Biochemist: Which surface of this Beta/Gamma crystallin from Streptomycetaceae does the nanobody cover? Here is the target: MRIRTRRLTAGLFSAALVGSALAIAPTAQAQAPAAAASCYDFAIPYTKDAGDVDLPVGRLFSTSTACADINIKPNTNRYIKVCFETQGRLDCQANYTLAYAGQWNTIATNVRDGALFVFSFRSDARSTGSWAA
And here is the starting nanobody: QVQLVESGGGLVQPGGSLRLSCAASGSISRFYIVGWYRQAPGEQRESVASMYGEGITYYADSVKGRFTISRDNAKNTVALQMNSLKPEDTAVYYCHAFRLYYGKQEDYWGQGTQVTVSS

Predicted complex (target, then binder):
Amino acid sequence: MRIRTRRLTAGLFSAALVGSALAIAPTAQAQAPAAAASCYDFAIPYTKDAGDVDLPVGRLFSTSTACADINIKPNTNRYIKVCFETQGRLDCQANYTLAYAGQWNTIATNVRDGALFVFSFRSDARSTGSWAA
Amino acid sequence: QVQLVESGGGLVQPGGSLRLSCAASGSISRFYIVGWYRQAPGEQRESVASMYGEGITYYADSVKGRFTISRDNAKNTVALQMNSLKPEDTAVYYCHAFRLYYGKQEDYWGQGTQVTVSS
């Protein structure tokens, strides 16, 4: 059984459609919402015991790809700074940030993923809340 | 206030093993970073291995896969298991511990222990 297929050369169509905005660029923007989880969706609850100024004690937290910043939502107003690990030391921010109770507060901005850090509180009073980094 | 004392150094042949131990005079459970540094004659002190808290570790590329850091908070000790030793591992090895204490940075160093790798 012989089947012959002819190639149909479809003519070139130079359809210069005016006003066909190449919507190609907007499709790249559609990936960002699907790839980015909200930073706060991965918030981690914390308890800092009375008598401690560091959170955590004796270990370090790590930033994730979900957040560009280091954030904290305390249940009471607190002065808080971040200390980053570099080469076997902690380098602390010069100034505390007032973190307002019941809302997200950014303590450090534009932090690399996988950075090791600790929160340093000005007060050793017990504090509870959530953090996201 | 915390004193660190290293032990376990010595002379070893290439390919051999040593285990360094660092005994602390006080609790190390609140130290954020414990580690080992080394310094060969005429060289700057370099980080060899570090442990952040109880599980996150760093190793210098030259020792990765051969050295293992460990920490025992109950015994207040830090150890470095050194396997497949090479002549370039010859150095004085220093125990290091770091903490924040009421916002102040405190570094503690041992006096060092000599490791010599030679045939």

Structural biologist: It covers a patch of strands and loops, numbered sequentially along each chain. The strands offer greasy Cys83, Leu90, Cys92, Leu116 and Val118 beside charged Lys81, Glu85 and Arg89. The loops around them bring Asp52 to Leu60, plus Arg122 and Asp124. Structures and binding effects here are all computed, and only experiments could confirm them.

Biochemist: The first round combines Ile33→Val in CDR1, Tyr52→Leu in CDR2 and Lys104→Glu in CDR3. The starting design has no reliable predicted pose, so the old contacts are unknown. Statement: this trio would impair recognition of the target. True?

Structural biologist: Not true; predicted recognition improves greatly, and the trio becomes the baseline. Leu52 now rests against the target's Leu60 and Glu85, Val33 just grazes Gly88, and Glu104 has no lasting contact. Leucine meeting leucine is a plausible help, but the three mutations aren't separated.

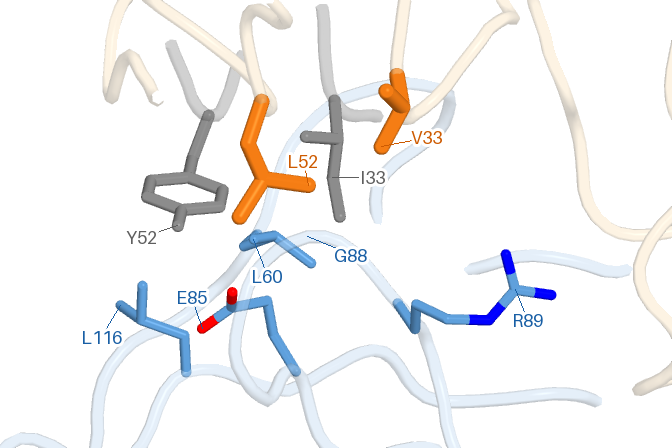
Close-up of Tyr52→Leu and Ile33→Val with the target's Leu60, Glu85, Gly88, Arg89 and Leu116; old side chains are gray, new ones orange and target residues blue. Each close-up shows one of several predicted models, with close polar atoms joined by dashes; the text counts only contacts that most of the models share.

Biochemist: Next come Leu52→Phe and Ile56→Val in CDR2, with Phe98→Tyr in CDR3. Leu52 touches the target's Leu60 and Glu85, Ile56 brushes Leu116, and Phe98 lies on Arg89 and Leu90. Does this variant weaken or strengthen the predicted association?

Structural biologist: Weakens it, so the baseline stands. Tyr98 keeps its contacts and adds side-chain hydrogen bonds to the backbone of Gly88 and Leu90, while Val56 sits more firmly on Leu116. Phe52, however, trades Leu60 for Gly88. That lost greasy contact may contribute, though no single mutation can be blamed.

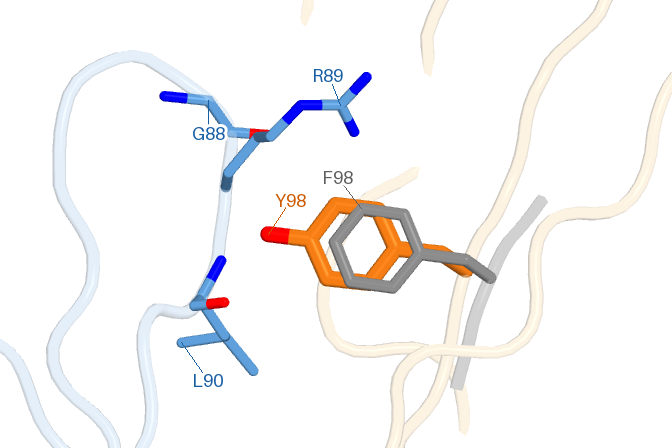
Close-up of Phe98→Tyr beside the target's Gly88, Arg89 and Leu90.

Biochemist: Now Ser29→Thr in CDR1 and Glu54→Gln in CDR2. Ser29 lightly meets the target's Val57 and Gly58; Glu54 lies against Arg59. With both, is predicted binding tightened or loosened?

Structural biologist: Tightened, by the look of it, and both join the baseline. Yet Thr29 and Gln54 touch the same target residues as before, so the contacts don't explain the gain or say which mutation matters.

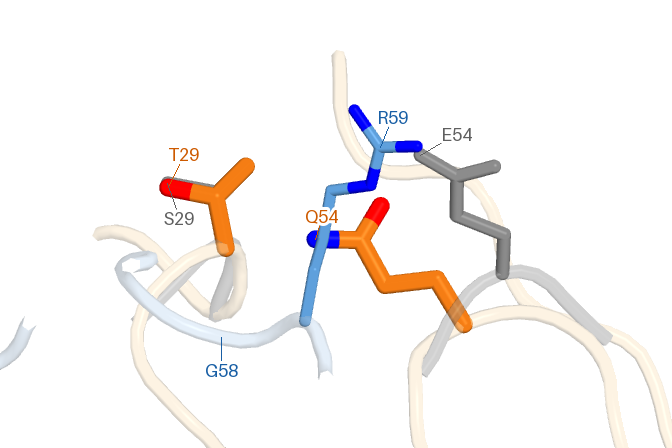
Close-up of Glu54→Gln and Ser29→Thr near the target's Gly58 and Arg59, with the old binder laid onto the new pose.

Biochemist: Hey, Leu100→Phe in CDR3: good idea or bad idea for binding? Leu100 nestles against the target's Asp54, Cys83 and Leu90.

Structural biologist: Bad idea; predicted binding drops, and Leu100 stays in the baseline. Phe100 actually reaches more of the target, adding Val53, Val118 and Ser120. But the whole pose shifts, and the binder's Arg30, Tyr32 and Tyr102 each lose a contact. The ring is probably too bulky to fit without disturbing its neighbours.

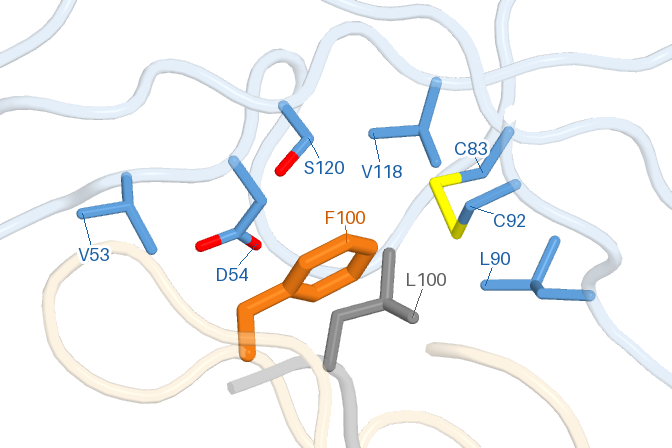
Close-up of Leu100→Phe with the target's Val53, Asp54, Cys83, Leu90, Cys92, Val118 and Ser120.

Biochemist: Suppose Leu100→Phe comes with Val33→Leu in CDR1, where Val33 only skims the target's Gly88. What is the expected affinity change?

Structural biologist: A large decrease, so neither is kept. Leu33 does press on Gly88, and Phe100 touches Cys92 and Val118 as well as the old contacts. Meanwhile the binder's Tyr102 lets go of Val53 and Arg122, and Gly103 loses its backbone hydrogen bond to Ser120. Bulk at position 100 again looks costly; leucine at 33 is untested alone.

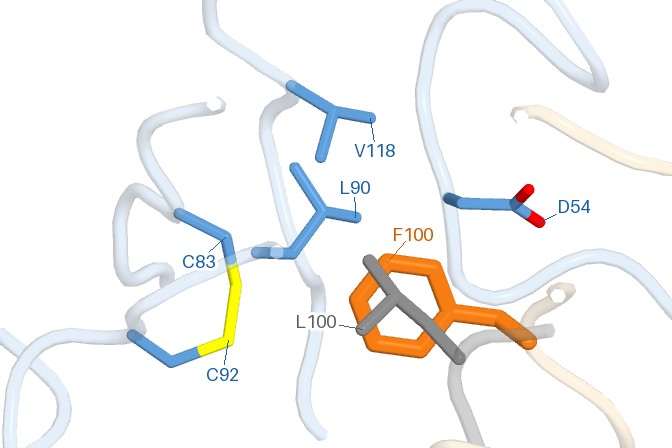
Close-up of Leu100→Phe, from the variant that also carries Val33→Leu, with the target's Asp54, Cys83, Leu90, Cys92 and Val118.

Biochemist: Thr29 in CDR1 makes only light contact with the target's Val57 and Gly58. Statement: Thr29→Arg would impair recognition of the target. True?

Structural biologist: Not true; predicted recognition stays steady, and the baseline keeps Thr29. Arg29 forms a salt bridge with the target's Asp52 and rests on Val57. The binder's Arg30 already pairs with that aspartate, so the second positive charge may be largely redundant.

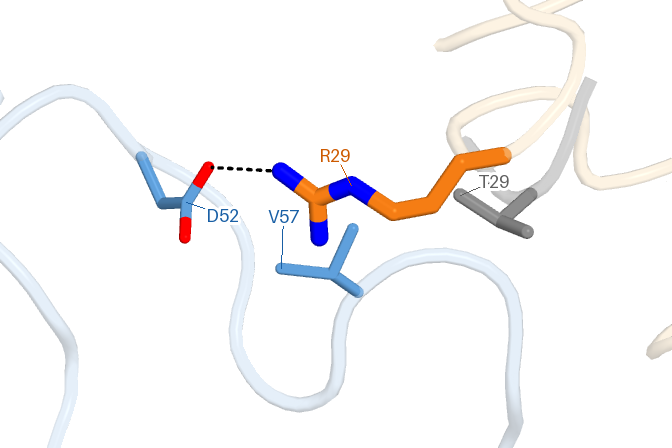
Close-up of Thr29→Arg near the target's Asp52 and Val57.

Biochemist: Tyr32 in CDR1 is a busy residue. It lies against the target's Asp54, Gly58, Arg59, Leu60, Leu90 and Val118, and its side chain hydrogen-bonds to the backbone of Pro56 and Gly58. Does Tyr32→Asn weaken or strengthen the predicted association?

Structural biologist: Weakens it severely; Tyr32 stays. The model no longer places the binder reliably, so there are no new contacts to read. Asparagine is polar but small and has no aromatic ring, so it probably can't cover the same greasy surface.

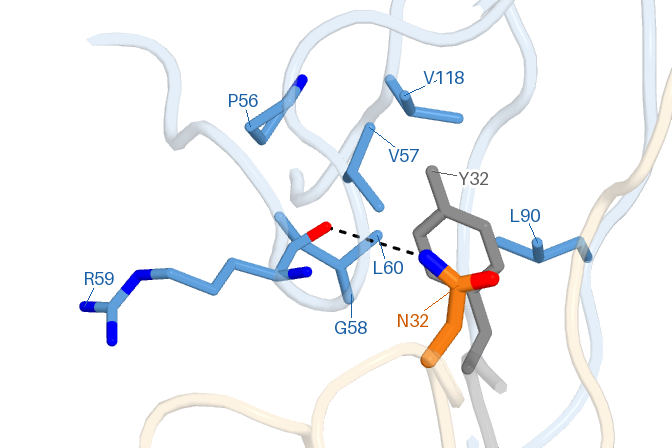
Close-up of Tyr32→Asn among the target's Pro56, Val57, Gly58, Arg59, Leu60, Leu90 and Val118.

Biochemist: Back in CDR3, take Leu100→Tyr with Asp107→Glu. Leu100 still touches the target's Asp54, Cys83 and Leu90, while Asp107 has no lasting contact. With this pair, is predicted binding tightened or loosened?

Structural biologist: Loosened, and by a lot, so the baseline is unchanged. Again the pose can't be trusted. Tyrosine is larger and more polar than leucine, which may suit this greasy spot poorly, but Glu107 could share the blame.

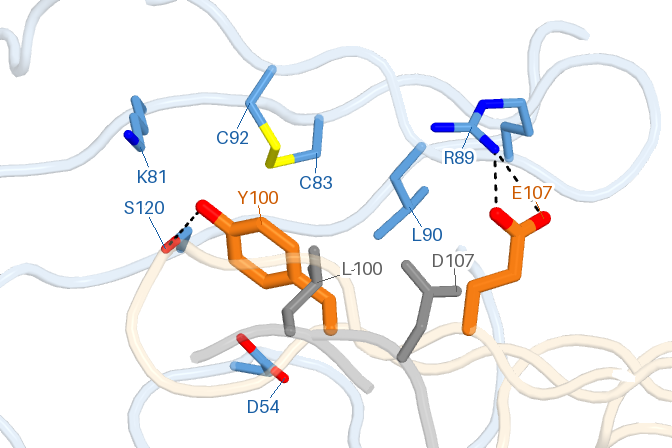
Close-up of Leu100→Tyr and Asp107→Glu with the target's Asp54, Lys81, Cys83, Arg89, Leu90, Cys92 and Ser120.

Biochemist: Hey, Leu100→Ile, a swap of the same size against the same three target residues: good idea or bad idea for binding?

Structural biologist: Bad idea; predicted binding drops, and leucine remains. Ile100 keeps Cys83 and Leu90 but loses Asp54. Since the two are equally greasy, the side chain's shape probably matters here, not just its oiliness.

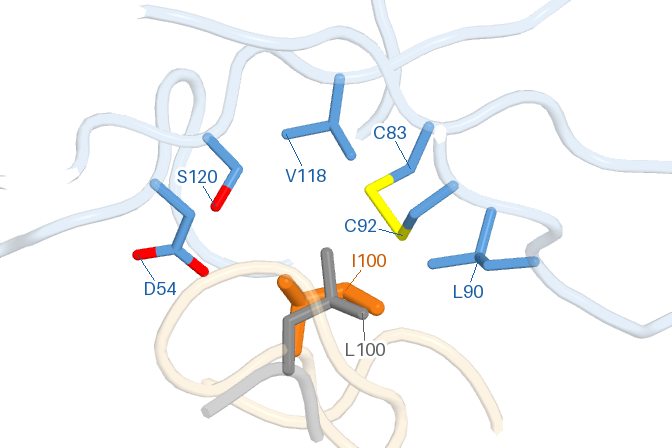
Close-up of Leu100→Ile with the target's Asp54, Cys83, Leu90, Cys92, Val118 and Ser120.

Biochemist: Now two CDR1 neighbours change: Arg30→Ser and Tyr32→Trp. Arg30 holds a salt bridge with the target's Asp52 and touches Val57; Tyr32 has the broad contacts and backbone hydrogen bonds we covered. What is the expected affinity change?

Structural biologist: A steep decrease, so both originals stay. No dependable pose emerges. Serine can't supply arginine's charge, and tryptophan keeps an aromatic surface but lacks tyrosine's hydroxyl. Either loss could matter.

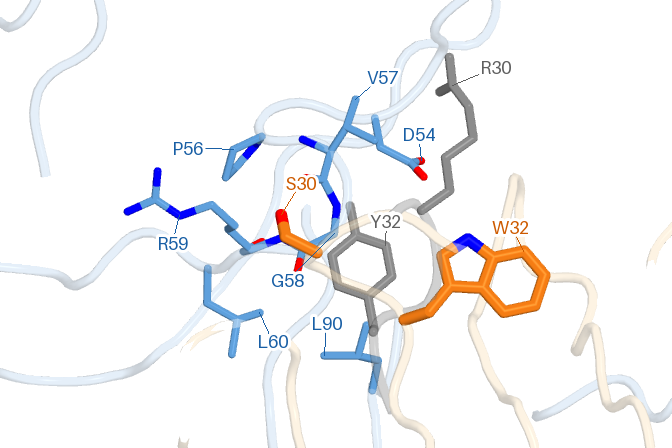
Close-up of Tyr32→Trp and Arg30→Ser, the variant laid onto the earlier design's pose, with the target's Asp54, Pro56, Val57, Gly58, Arg59, Leu60 and Leu90.

Biochemist: Statement: Tyr32→Met, together with Asp107→Glu, would impair recognition of the target. True? Tyr32's contacts are as before, and Asp107 still has none that last.

Structural biologist: True, predicted recognition would be badly impaired, and the baseline holds. The pose is again unreliable. Methionine is greasy but has neither ring nor hydroxyl, which may be why it can't replace tyrosine, though Glu107 clouds the reading.

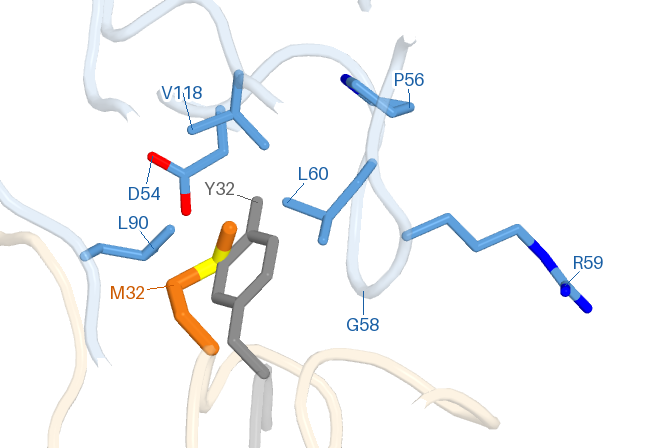
Close-up of Tyr32→Met with the target's Asp54, Pro56, Gly58, Arg59, Leu60, Leu90 and Val118.

Biochemist: Arg30→Asn stands alone this time, so the salt bridge to the target's Asp52 and the contact with Val57 are at stake. Does it weaken or strengthen the predicted association?

Structural biologist: Weakens it, by a large margin; Arg30 stays. Asn30 only grazes Val57 and Gly58, although the binder's Gln54 gains a hydrogen bond to Gly58's backbone. Losing the charge pairing with Asp52 is a likely reason, not a proven one.

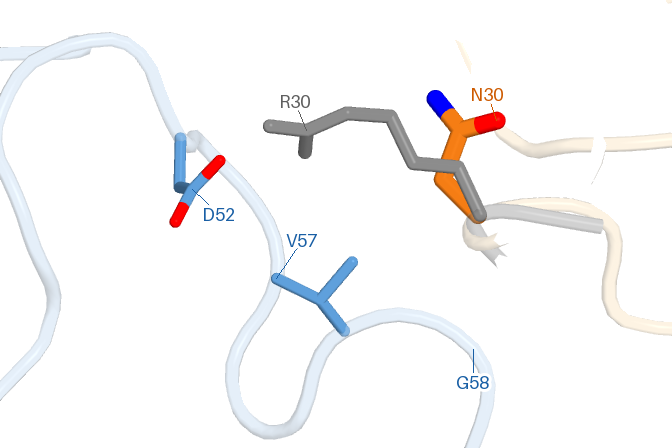
Close-up of Arg30→Asn near the target's Asp52, Val57 and Gly58.

Biochemist: With Asp107→Val in CDR3, is predicted binding to the target tightened or loosened? Asp107 shows no lasting contact in the baseline.

Structural biologist: Loosened, and heavily, so aspartate remains. There is no trustworthy pose to inspect, and the old contacts don't explain the loss. Valine does remove a negative charge, which may matter in a way the baseline model doesn't show.

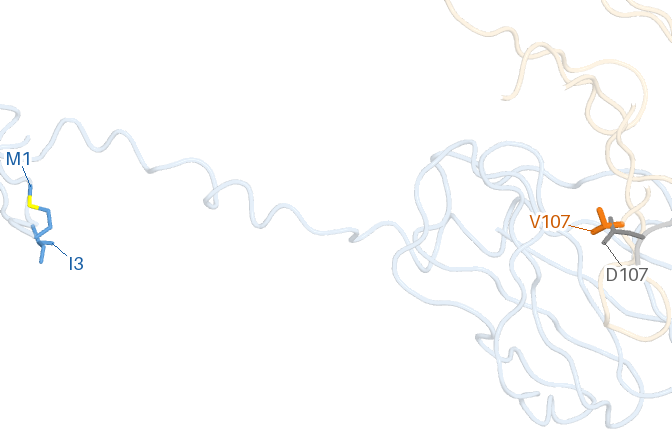
Close-up of Asp107→Val with the target's Met1 and Ile3.

Biochemist: Hey, Tyr102→Glu in CDR3: good idea or bad idea for binding? Tyr102 lies on the target's Val53 and Arg122.

Structural biologist: Neither, really. Predicted binding holds steady, and the baseline keeps tyrosine. Glu102 has only faint contact with Val53 and Tyr96, and Gly103's backbone hydrogen bond to Ser120 disappears. Elsewhere the binder's Val33, Gln54 and Tyr58 gain contacts, so gains and losses may roughly cancel.

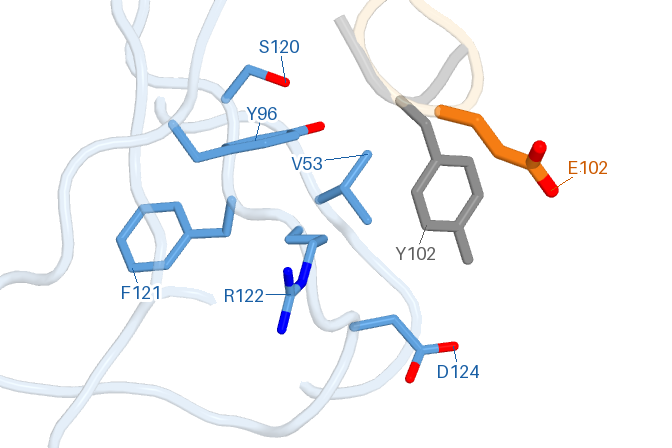
Close-up of Tyr102→Glu with the target's Val53, Tyr96, Ser120, Phe121, Arg122 and Asp124.

Biochemist: Phe98 in CDR3 rests on the target's Arg89 and Leu90. What is the expected affinity change for Phe98→Leu?

Structural biologist: A large increase, and Leu98 enters the baseline. It touches the same two residues. Around it, the binder's Val33 settles on Gly88, and Gln54 contacts Leu60 and hydrogen-bonds to its backbone, while Leu52 loses Leu60 and Tyr102 loses Arg122. The smaller, still greasy side chain may let its neighbours sit better.

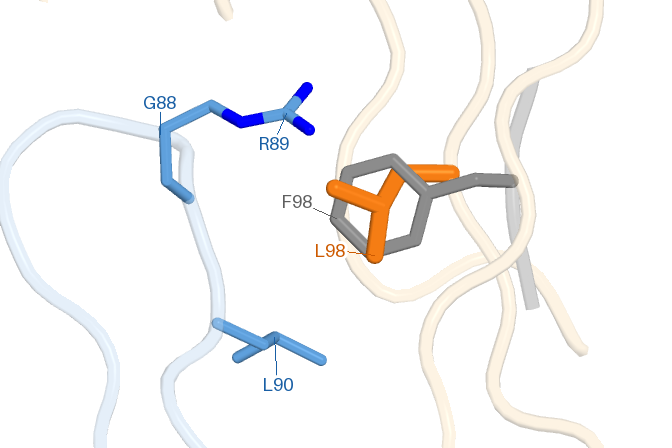
Close-up of Phe98→Leu with the target's Gly88, Arg89 and Leu90.

Biochemist: Statement: Arg30→Gln with Gln54→Met would impair recognition of the target. True? Arg30 has its salt bridge to the target's Asp52 and touches Val57; Gln54 has its Leu60 contacts.

Structural biologist: Not true; predicted recognition stays steady, and the baseline is unchanged. Gln30 merely skims Val57 and Gly58, while Met54 covers Arg59 and Leu60. Methionine's greasy contact may offset what is lost, but the pair can't be separated.

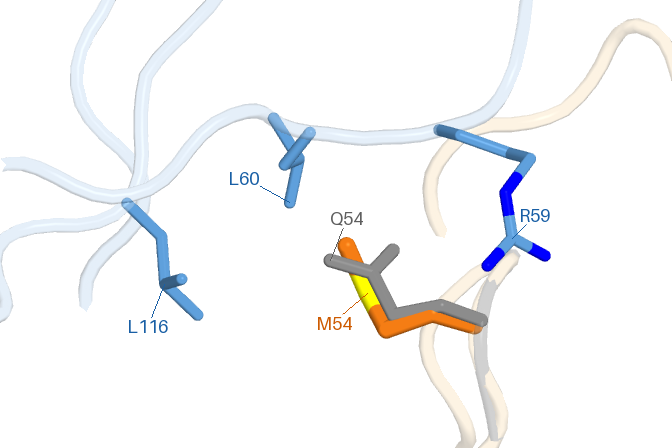
Close-up of Gln54→Met with the target's Arg59, Leu60 and Leu116.

Biochemist: So which design comes out best overall?

Structural biologist: The one with Leu98, predicted to bind far better than the start. It also carries Thr29, Val33, Leu52, Gln54 and Glu104: QVQLVESGGGLVQPGGSLRLSCAASGSITRFYVVGWYRQAPGEQRESVASMLGQGITYYADSVKGRFTISRDNAKNTVALQMNSLKPEDTAVYYCHALRLYYGEQEDYWGQGTQVTVSS

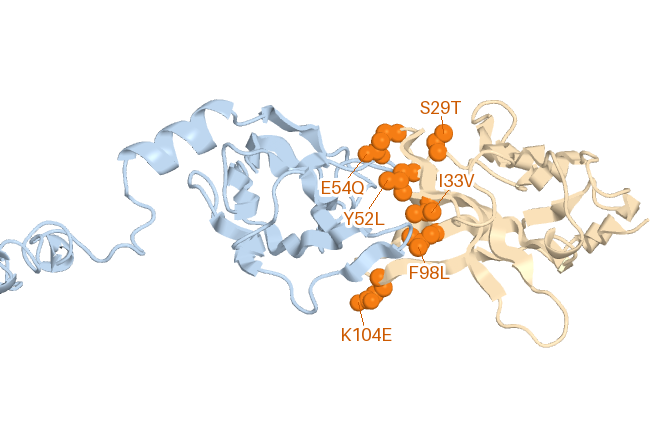
The whole final complex, target pale blue and binder pale orange, with side chains that differ from the start shown as orange spheres.

Biochemist: What does this target want from a binder?

Structural biologist: The predictions favor tyrosine at 32, the centre of the interface, offering both a ring and a hydroxyl to the Pro56 to Leu60 loop and to Leu90 and Val118. Asparagine, tryptophan and methionine all fail there, though only asparagine was tried alone. At 100 they favor leucine against Asp54, Cys83 and Leu90; avoid phenylalanine, isoleucine and probably tyrosine. At 98, a compact greasy leucine on Arg89 and Leu90 beats phenylalanine.

Biochemist: And the charged and polar positions?

Structural biologist: Arginine at 30 suits Asp52, and asparagine is a poor substitute, but glutamine held steady alongside Met54, so that need isn't absolute. Keep aspartate at 107: valine does badly, and in the final model Asp107 pairs with the target's Arg89. Glutamate there was only tried in company. Gln54 serves Leu60 well, with methionine a possible alternative. Position 102 is tolerant, and a second arginine at 29 adds nothing visible. Above all, the predictions favor well-fitted side chains over sheer contact: Phe100 touches more of the target and still does worse.